Designing a minibinder against a Desulforamulus polymerase beta domain

The target is the DNA polymerase, beta domain protein region from Desulforamulus.

Target sequence: MDQLPVNITQALEAFCQELRLKLPDNIVEMRLFGSVAKGLAAPDSDIDVLIVLKNKNELAKEIILDTQVEINLKYNVFISIVLKSQNEFTYPIFRQSLFFRNLQEEGVRL

Starting binder sequence: DEDYEEWLKELKKILRKAKDDDGINLEELEEAAEKLAEENPEYRKLIEKMMRVVLRTYRRQRRYQ

Computed backbone of the complex, before any changes:
Amino acid sequence: MDQLPVNITQALEAFCQELRLKLPDNIVEMRLFGSVAKGLAAPDSDIDVLIVLKNKNELAKEIILDTQVEINLKYNVFISIVLKSQNEFTYPIFRQSLFFRNLQEEGVRL
Amino acid sequence: DEDYEEWLKELKKILRKAKDDDGINLEELEEAAEKLAEENPEYRKLIEKMMRVVLRTYRRQRRYQ
């Protein structure tokens, strides 16, 4: 099994820890997807993270953006966010999408 | 460093506008980021890096709606 570079691992741990601290009781799920989740990452590949929130409000969006920028700069990585509310994540049309199927097959819970 | 914190604050403002899905003018955002890079040439590469990440995030949000 391929191992992630240490800076990517450290960035993901810091990112998730910070968001859980700053958004208590609002995070339903965070999941790694894309090339990093599949073990196909190139040196400048995005770290693709899905975040599902109970409430996709403006304060939560600001906290996520601020944390994304700070972690990307600190660890020299490219975290990229797909943000969904819990309602959006449960819509039947979304659950039948190719994205959702790929997420189920290859996503890694964080 | 006060200059670092000021440009980071301005960059975050630009990036927050990009995260709204309501018909954001990408040319306006790129012009704002270029102006910020011109005003802060020592941070140009960092500004450009963050813009690439946020524009990719914005395009993914639109694709996965």

All structures and binding outcomes here are computed, not measured.

The first design puts leucine in place of Lys49 in the binder's third helix. The starting binder, our initial working design, cannot be placed reliably on the target, so the lysine's contacts are unknown. The mutant should bind less avidly than the working design. It has no trustworthy placement either, leaving the decline unexplained, and Lys49 stays.

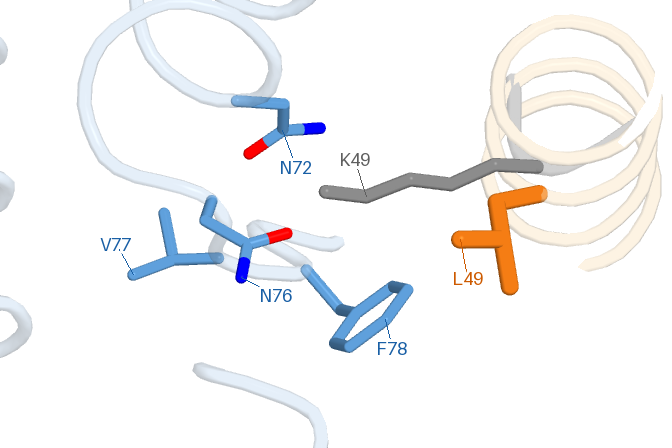
Leucine (orange) in place of binder Lys49 (gray), with target Asn72, Asn76, Val77 and Phe78 (blue). Throughout, dashed lines are the polar contacts of just the one model drawn; the text follows the consensus of the predictions, so the two can differ.

Next comes methionine in place of Trp7 in the binder's first helix, again with no known contacts. This variant, modelled with the target, is seemingly no different as a binder. Its position remains uncertain, and Trp7 stays.

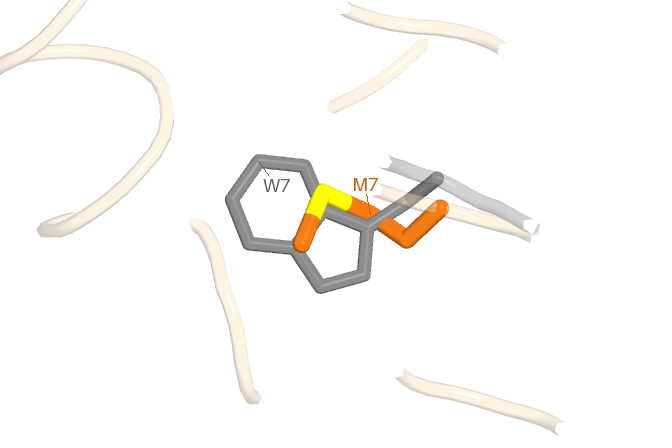
Methionine in place of binder Trp7, with no target residue close enough to draw.

Leucine in place of Lys49 is now paired with asparagine in place of Gln61, both in the binder's third helix and without known partners. Binding is predicted to drop. The model offers no dependable interface to explain why, and the pair is set aside.

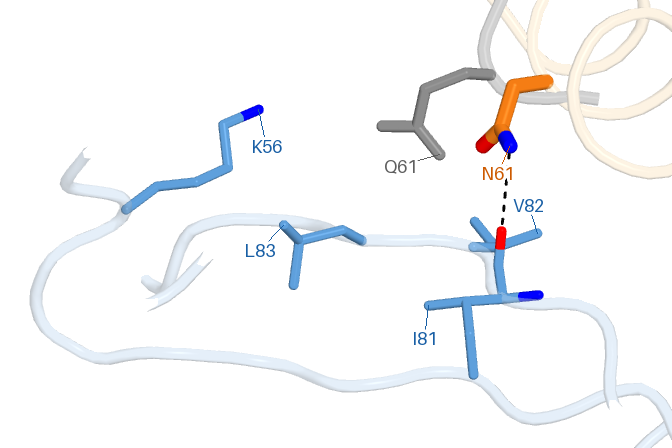
Asparagine in place of binder Gln61, with target Lys56, Ile81, Val82 and Leu83.

The next design repeats those two replacements and adds leucine in place of binder Arg60, whose contacts are also unknown. The triple mutant should bind more avidly, and it becomes the working design. A defined interface appears: binder Leu49 rests against target Phe78, binder Leu60 meets target Val82, and binder Asn61 hydrogen-bonds to the backbone of target Ile81 and Leu83. Only Leu60 separates this design from the previous one, so it makes the difference in this background. A nonpolar side chain probably suits the valine on that target strand better than arginine does.

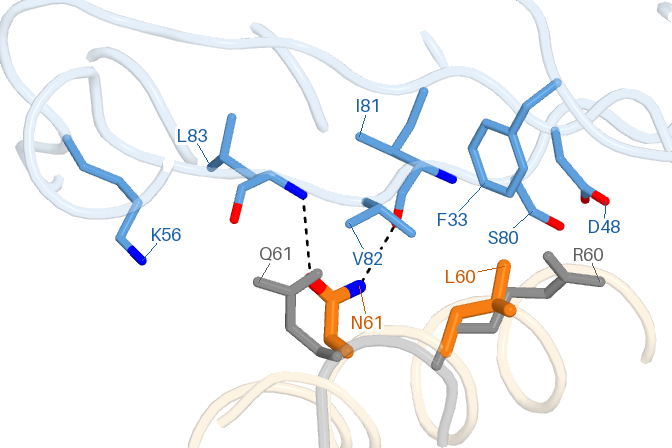
Leucine in place of binder Arg60 and asparagine in place of Gln61, with target residues including Asp48, Ile81, Val82 and Leu83.

Asparagine then goes in place of binder Leu60, which lies against target Val82. The modelled variant is seemingly a weaker binder, and its placement becomes uncertain. Asparagine is close to leucine in size but polar, which supports a need for hydrophobic contact here. Leu60 stays.

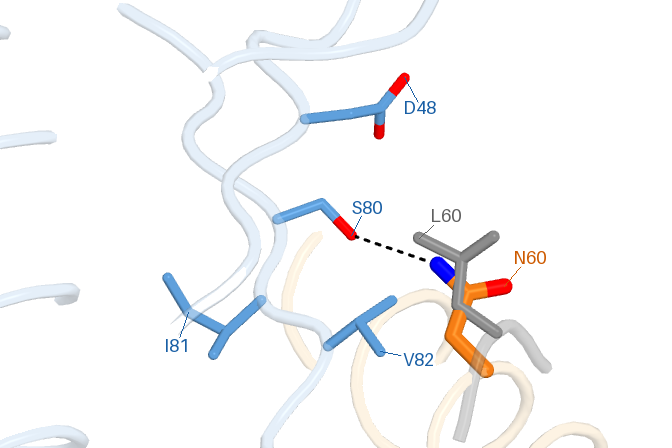
Asparagine in place of binder Leu60, with target Asp48, Ser80, Ile81 and Val82.

In the binder's second helix, isoleucine goes in place of Ala33 and valine in place of Leu36. Neither old residue consistently touches the target. Predicted binding rises sharply, and both replacements are kept. The new side chains also lack steady target contacts, but the first helix now brings binder Leu8 against target Val69 and binder Lys12 against target Leu65. Binder Asp20 moves away from the like charge of target Glu58, while binder Lys19 and Thr57 lose contacts with target Lys61 and Gln68, respectively. Repacking within the binder may reposition its helices, though neither replacement can be credited alone.

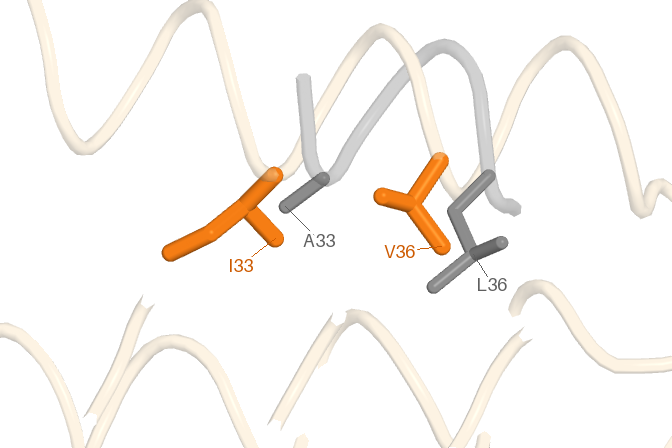
Isoleucine in place of binder Ala33 and valine in place of Leu36, with no target residue near enough to show.

The next design has glutamine in place of Arg16, glutamate in place of Arg52 and leucine in place of Asn61. Binder Arg16 forms a salt bridge with target Glu62 and touches Leu65. Binder Arg52 pairs with target Asp46, hydrogen-bonds to the Asp44 backbone and leans on Phe78, while binder Asn61 bonds to the backbone of target Ile81. The mutant should bind far less avidly than the working design and is set aside. It has no reliable placement. Glutamate beside an acidic target loop could be repelled, and a leucine side chain cannot hydrogen-bond, but the effects cannot be separated.

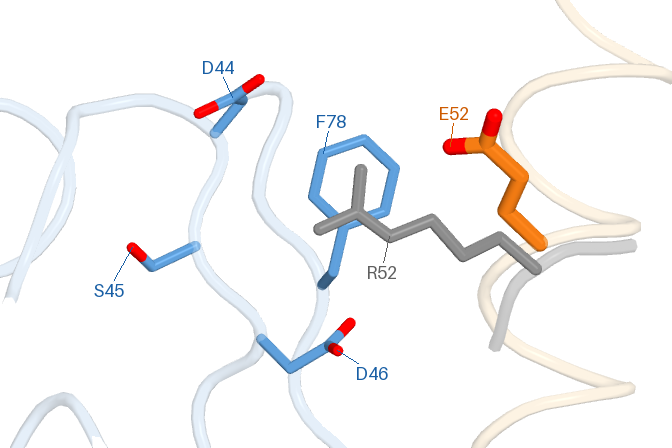
Glutamate in place of binder Arg52, laid onto the earlier design's pose, with target Asp44, Ser45, Asp46 and Phe78.

Alanine goes in place of binder Lys12, a first-helix residue that lies across target Leu65, Asp66 and Val69 and forms a salt bridge with the aspartate. Modelled with the target, this variant is seemingly a much weaker binder. It no longer settles into a clear position, suggesting that lysine's long carbon chain, its charge or both help hold it against the target helix. Lys12 stays.

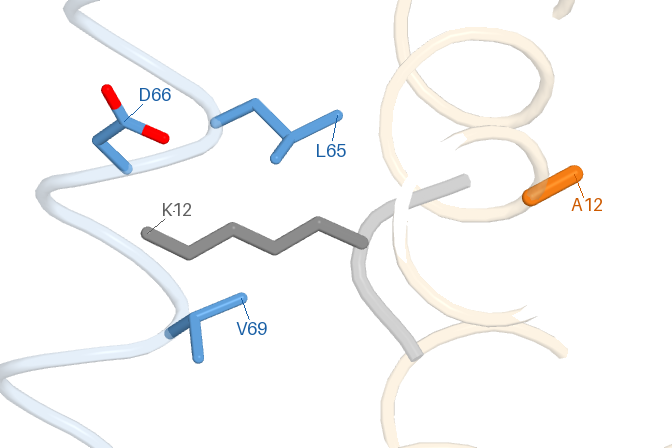
Alanine in place of binder Lys12, laid onto the earlier design's pose, with target Leu65, Asp66 and Val69.

One turn along, alanine goes in place of binder Arg16, the partner of target Glu62 and Leu65. Predicted binding stays about level. The salt bridge disappears and alanine only grazes target Leu65, while binder Leu8 gains contact with target Leu73. This bridge seems dispensable, perhaps because water competes well for surface charges. The working design keeps Arg16.

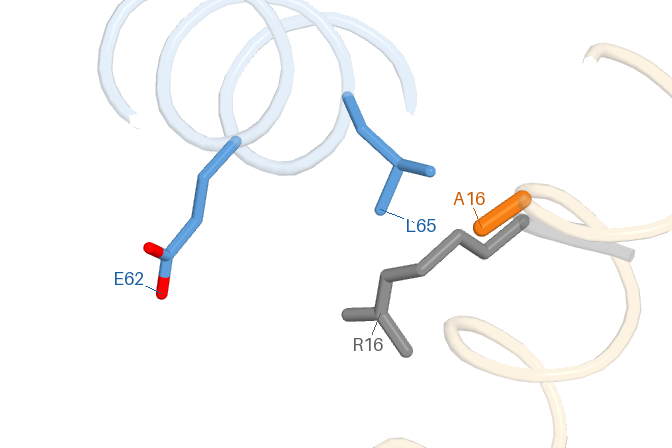
Alanine in place of binder Arg16, with target Glu62 and Leu65.

Next is aspartate in place of binder Leu46, a third-helix residue with no lasting target contact. The mutant should bind about as well as the working design. Binder Asp46 reaches target Leu73, and binder Leu49 adds contacts with target Asn72 and Asn76. A charged group probably gains little from lying against leucine. Leu46 stays.

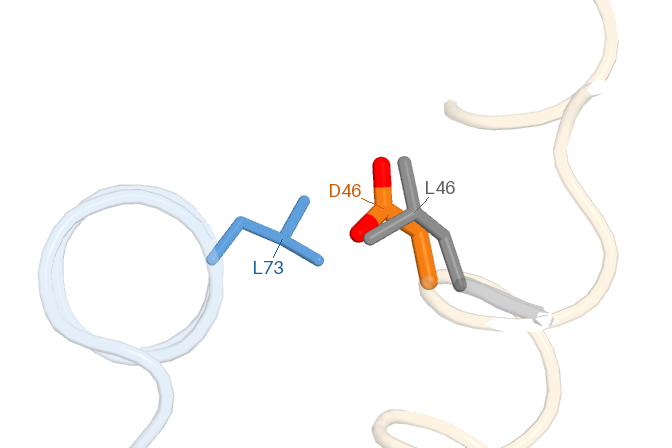
Aspartate in place of binder Leu46, with target Leu73.

Methionine in place of Leu60 comes with arginine in place of Tyr64, near the end of the binder's third helix. The leucine touches target Asp48 and Val82. The tyrosine sits against target Val82 and Phe99, with a backbone hydrogen bond to Lys84. The modelled variant is seemingly a far weaker binder, with no dependable placement. Trading an aromatic ring for a charge may spoil this nonpolar patch, although the more flexible methionine could also contribute. Neither is kept.

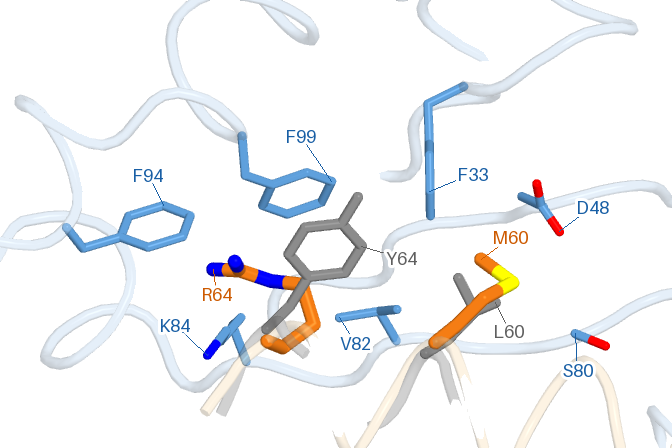
Methionine in place of binder Leu60 and arginine in place of Tyr64, laid onto the earlier design's pose, with target residues including Asp48, Val82, Lys84 and Phe99.

Isoleucine goes in place of binder Val54, which makes no regular target contact from the third helix. Predicted binding drops steeply, and the complex becomes uncertain. Interface contacts do not explain this, though the extra carbon might crowd the binder's own fold. Val54 stays.

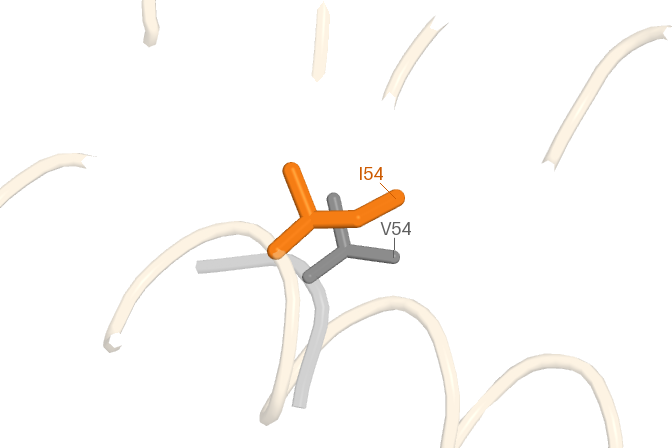
Isoleucine in place of binder Val54, with no target residue close enough to draw.

Back in the first helix, isoleucine goes in place of binder Lys19, which hydrogen-bonds to target Gln68. The mutant should bind more avidly and becomes the working design. Binder Ile19 settles against target Leu65, and this hydrophobic contact is probably worth more than the lost hydrogen bond. Nearby contacts shift too: binder Lys12 leaves target Leu65 and moves its salt bridge from Asp66 to Glu70. Binder Asp20 pairs with target Lys61, though it again approaches the like charge of Glu58.

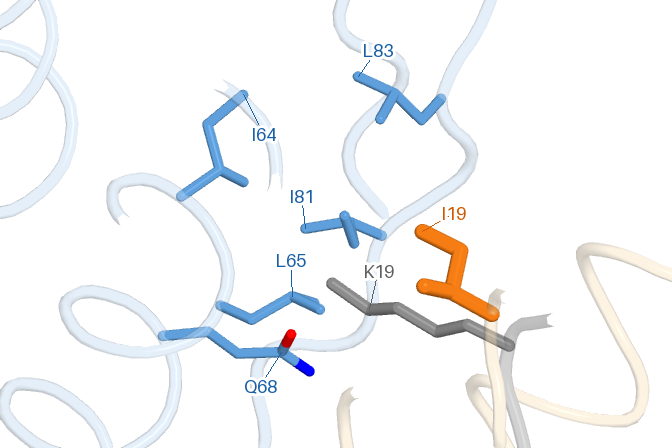
Isoleucine in place of binder Lys19, with target Ile64, Leu65, Gln68, Ile81 and Leu83.

The next design puts valine in place of binder Leu11, which brushes target Val69 from the first helix, and leucine in place of binder Asn61, which bonds to the backbone of target Ile81 and Leu83. The modelled variant is seemingly a much weaker binder and cannot be placed with confidence. Both designs carrying Leu61 fare poorly, hinting that asparagine's hydrogen bonds matter, but neither tests it alone. The working design is unchanged.

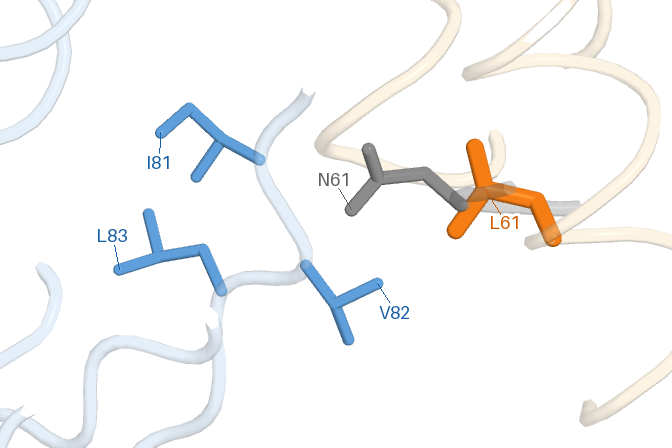
Leucine in place of binder Asn61, with target Ile81, Val82 and Leu83.

Aspartate in place of binder Leu46 returns, now alongside Ile19, with the old leucine still lacking a steady target partner. Computed binding stays roughly level. The aspartate again touches target Leu73. Binder Lys12 regains its bridge to target Asp66, and binder Leu49 and Leu60 reach target Asn76 and Phe33, respectively, but binder Met50 loses target Asn72. These shifts apparently add up to little, and Leu46 stays.

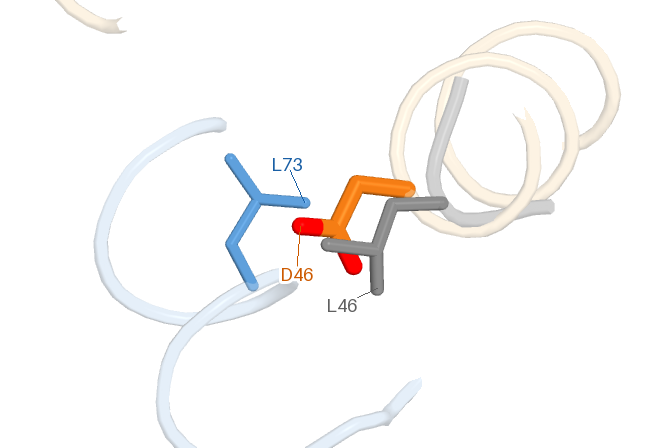
Aspartate in place of binder Leu46, shown beside target Leu73.

Midway along the binder's third helix, tyrosine goes in place of Val53 and valine in place of Thr57. The old residues respectively touch target Phe78 and hydrogen-bond to target Gln68. The mutant should bind far less avidly than the working design, and no clear complex emerges. Tyrosine may be too bulky, and valine lacks threonine's hydroxyl, so either could be responsible. Both are set aside.

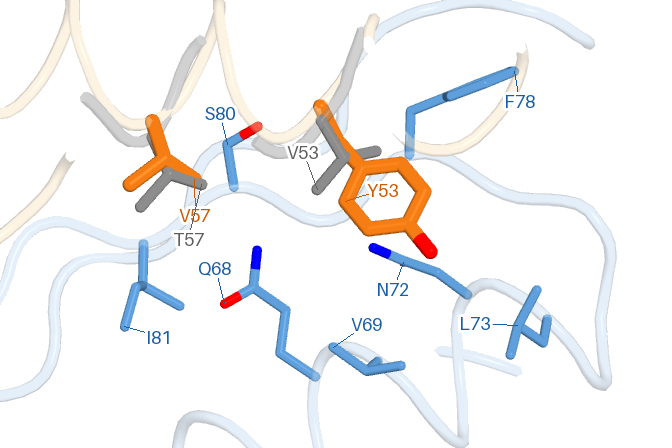
Tyrosine in place of binder Val53 and valine in place of Thr57, with target residues including Gln68, Asn72, Phe78 and Ile81.

Lysine goes in place of binder Met51, a third-helix residue without a persistent target contact. Binding is predicted to rise, and the replacement is kept. Lysine has no steady target partner either, and binder Trp7 loses contact with target Leu73, so the contacts do not account for the gain.

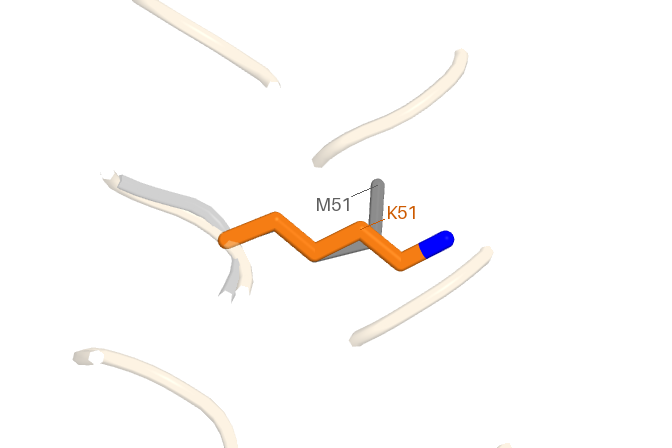
Lysine in place of binder Met51, with no target residue near enough to show.

This working design is the best overall. It carries Ile19, Ile33, Val36, Leu49, Lys51, Leu60 and Asn61, has a confidently modelled interface, and is predicted to bind far better than the start.

Final binder sequence: DEDYEEWLKELKKILRKAIDDDGINLEELEEAIEKVAEENPEYRKLIELMKRVVLRTYRLNRRYQ

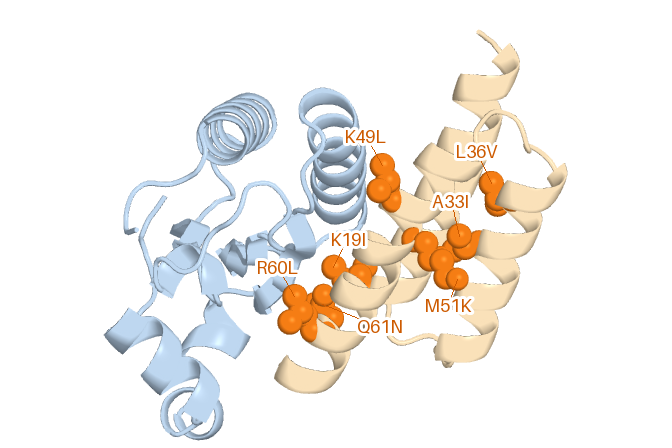
The final complex, with the target pale blue, the binder pale orange and side chains that differ from the start as orange spheres.

The predictions favor a binder that engages this target with two helices. In the first, nonpolar Leu8, Leu15 and Ile19 together cover target Leu65, Val69 and Leu73, with the isoleucine also reaching target Ile81 and Leu83. Binder position 12 favors a long, positive side chain near target Asp66 and Glu70, whereas position 16 tolerates alanine.

In the third helix, the clearest preference is for leucine over arginine or asparagine at position 60, against target Val82. Other assignments rest on modelled contacts and combined replacements. Nonpolar binder residues at 49 and 53 meet target Phe78, binder Met50 meets target Val69 and Leu73, and aromatic binder Tyr64 covers target Val82 and Phe99. Binder Arg52 and Arg56 supply positive charge to the patch formed by target Asp46 and Asp48. Small polar side chains at binder positions 57 and 61 hydrogen-bond to target Gln68 and the strand backbone, respectively.

The predictions argue against trimming binder Lys12 to alanine or enlarging Val54, and against combinations that put a negative charge at 52, bulk at 53, leucine at 61 or arginine at 64. They also favor attention to binder positions without steady target contacts, since replacements at 33 and 36 together, and at 51 alone, improve predicted binding.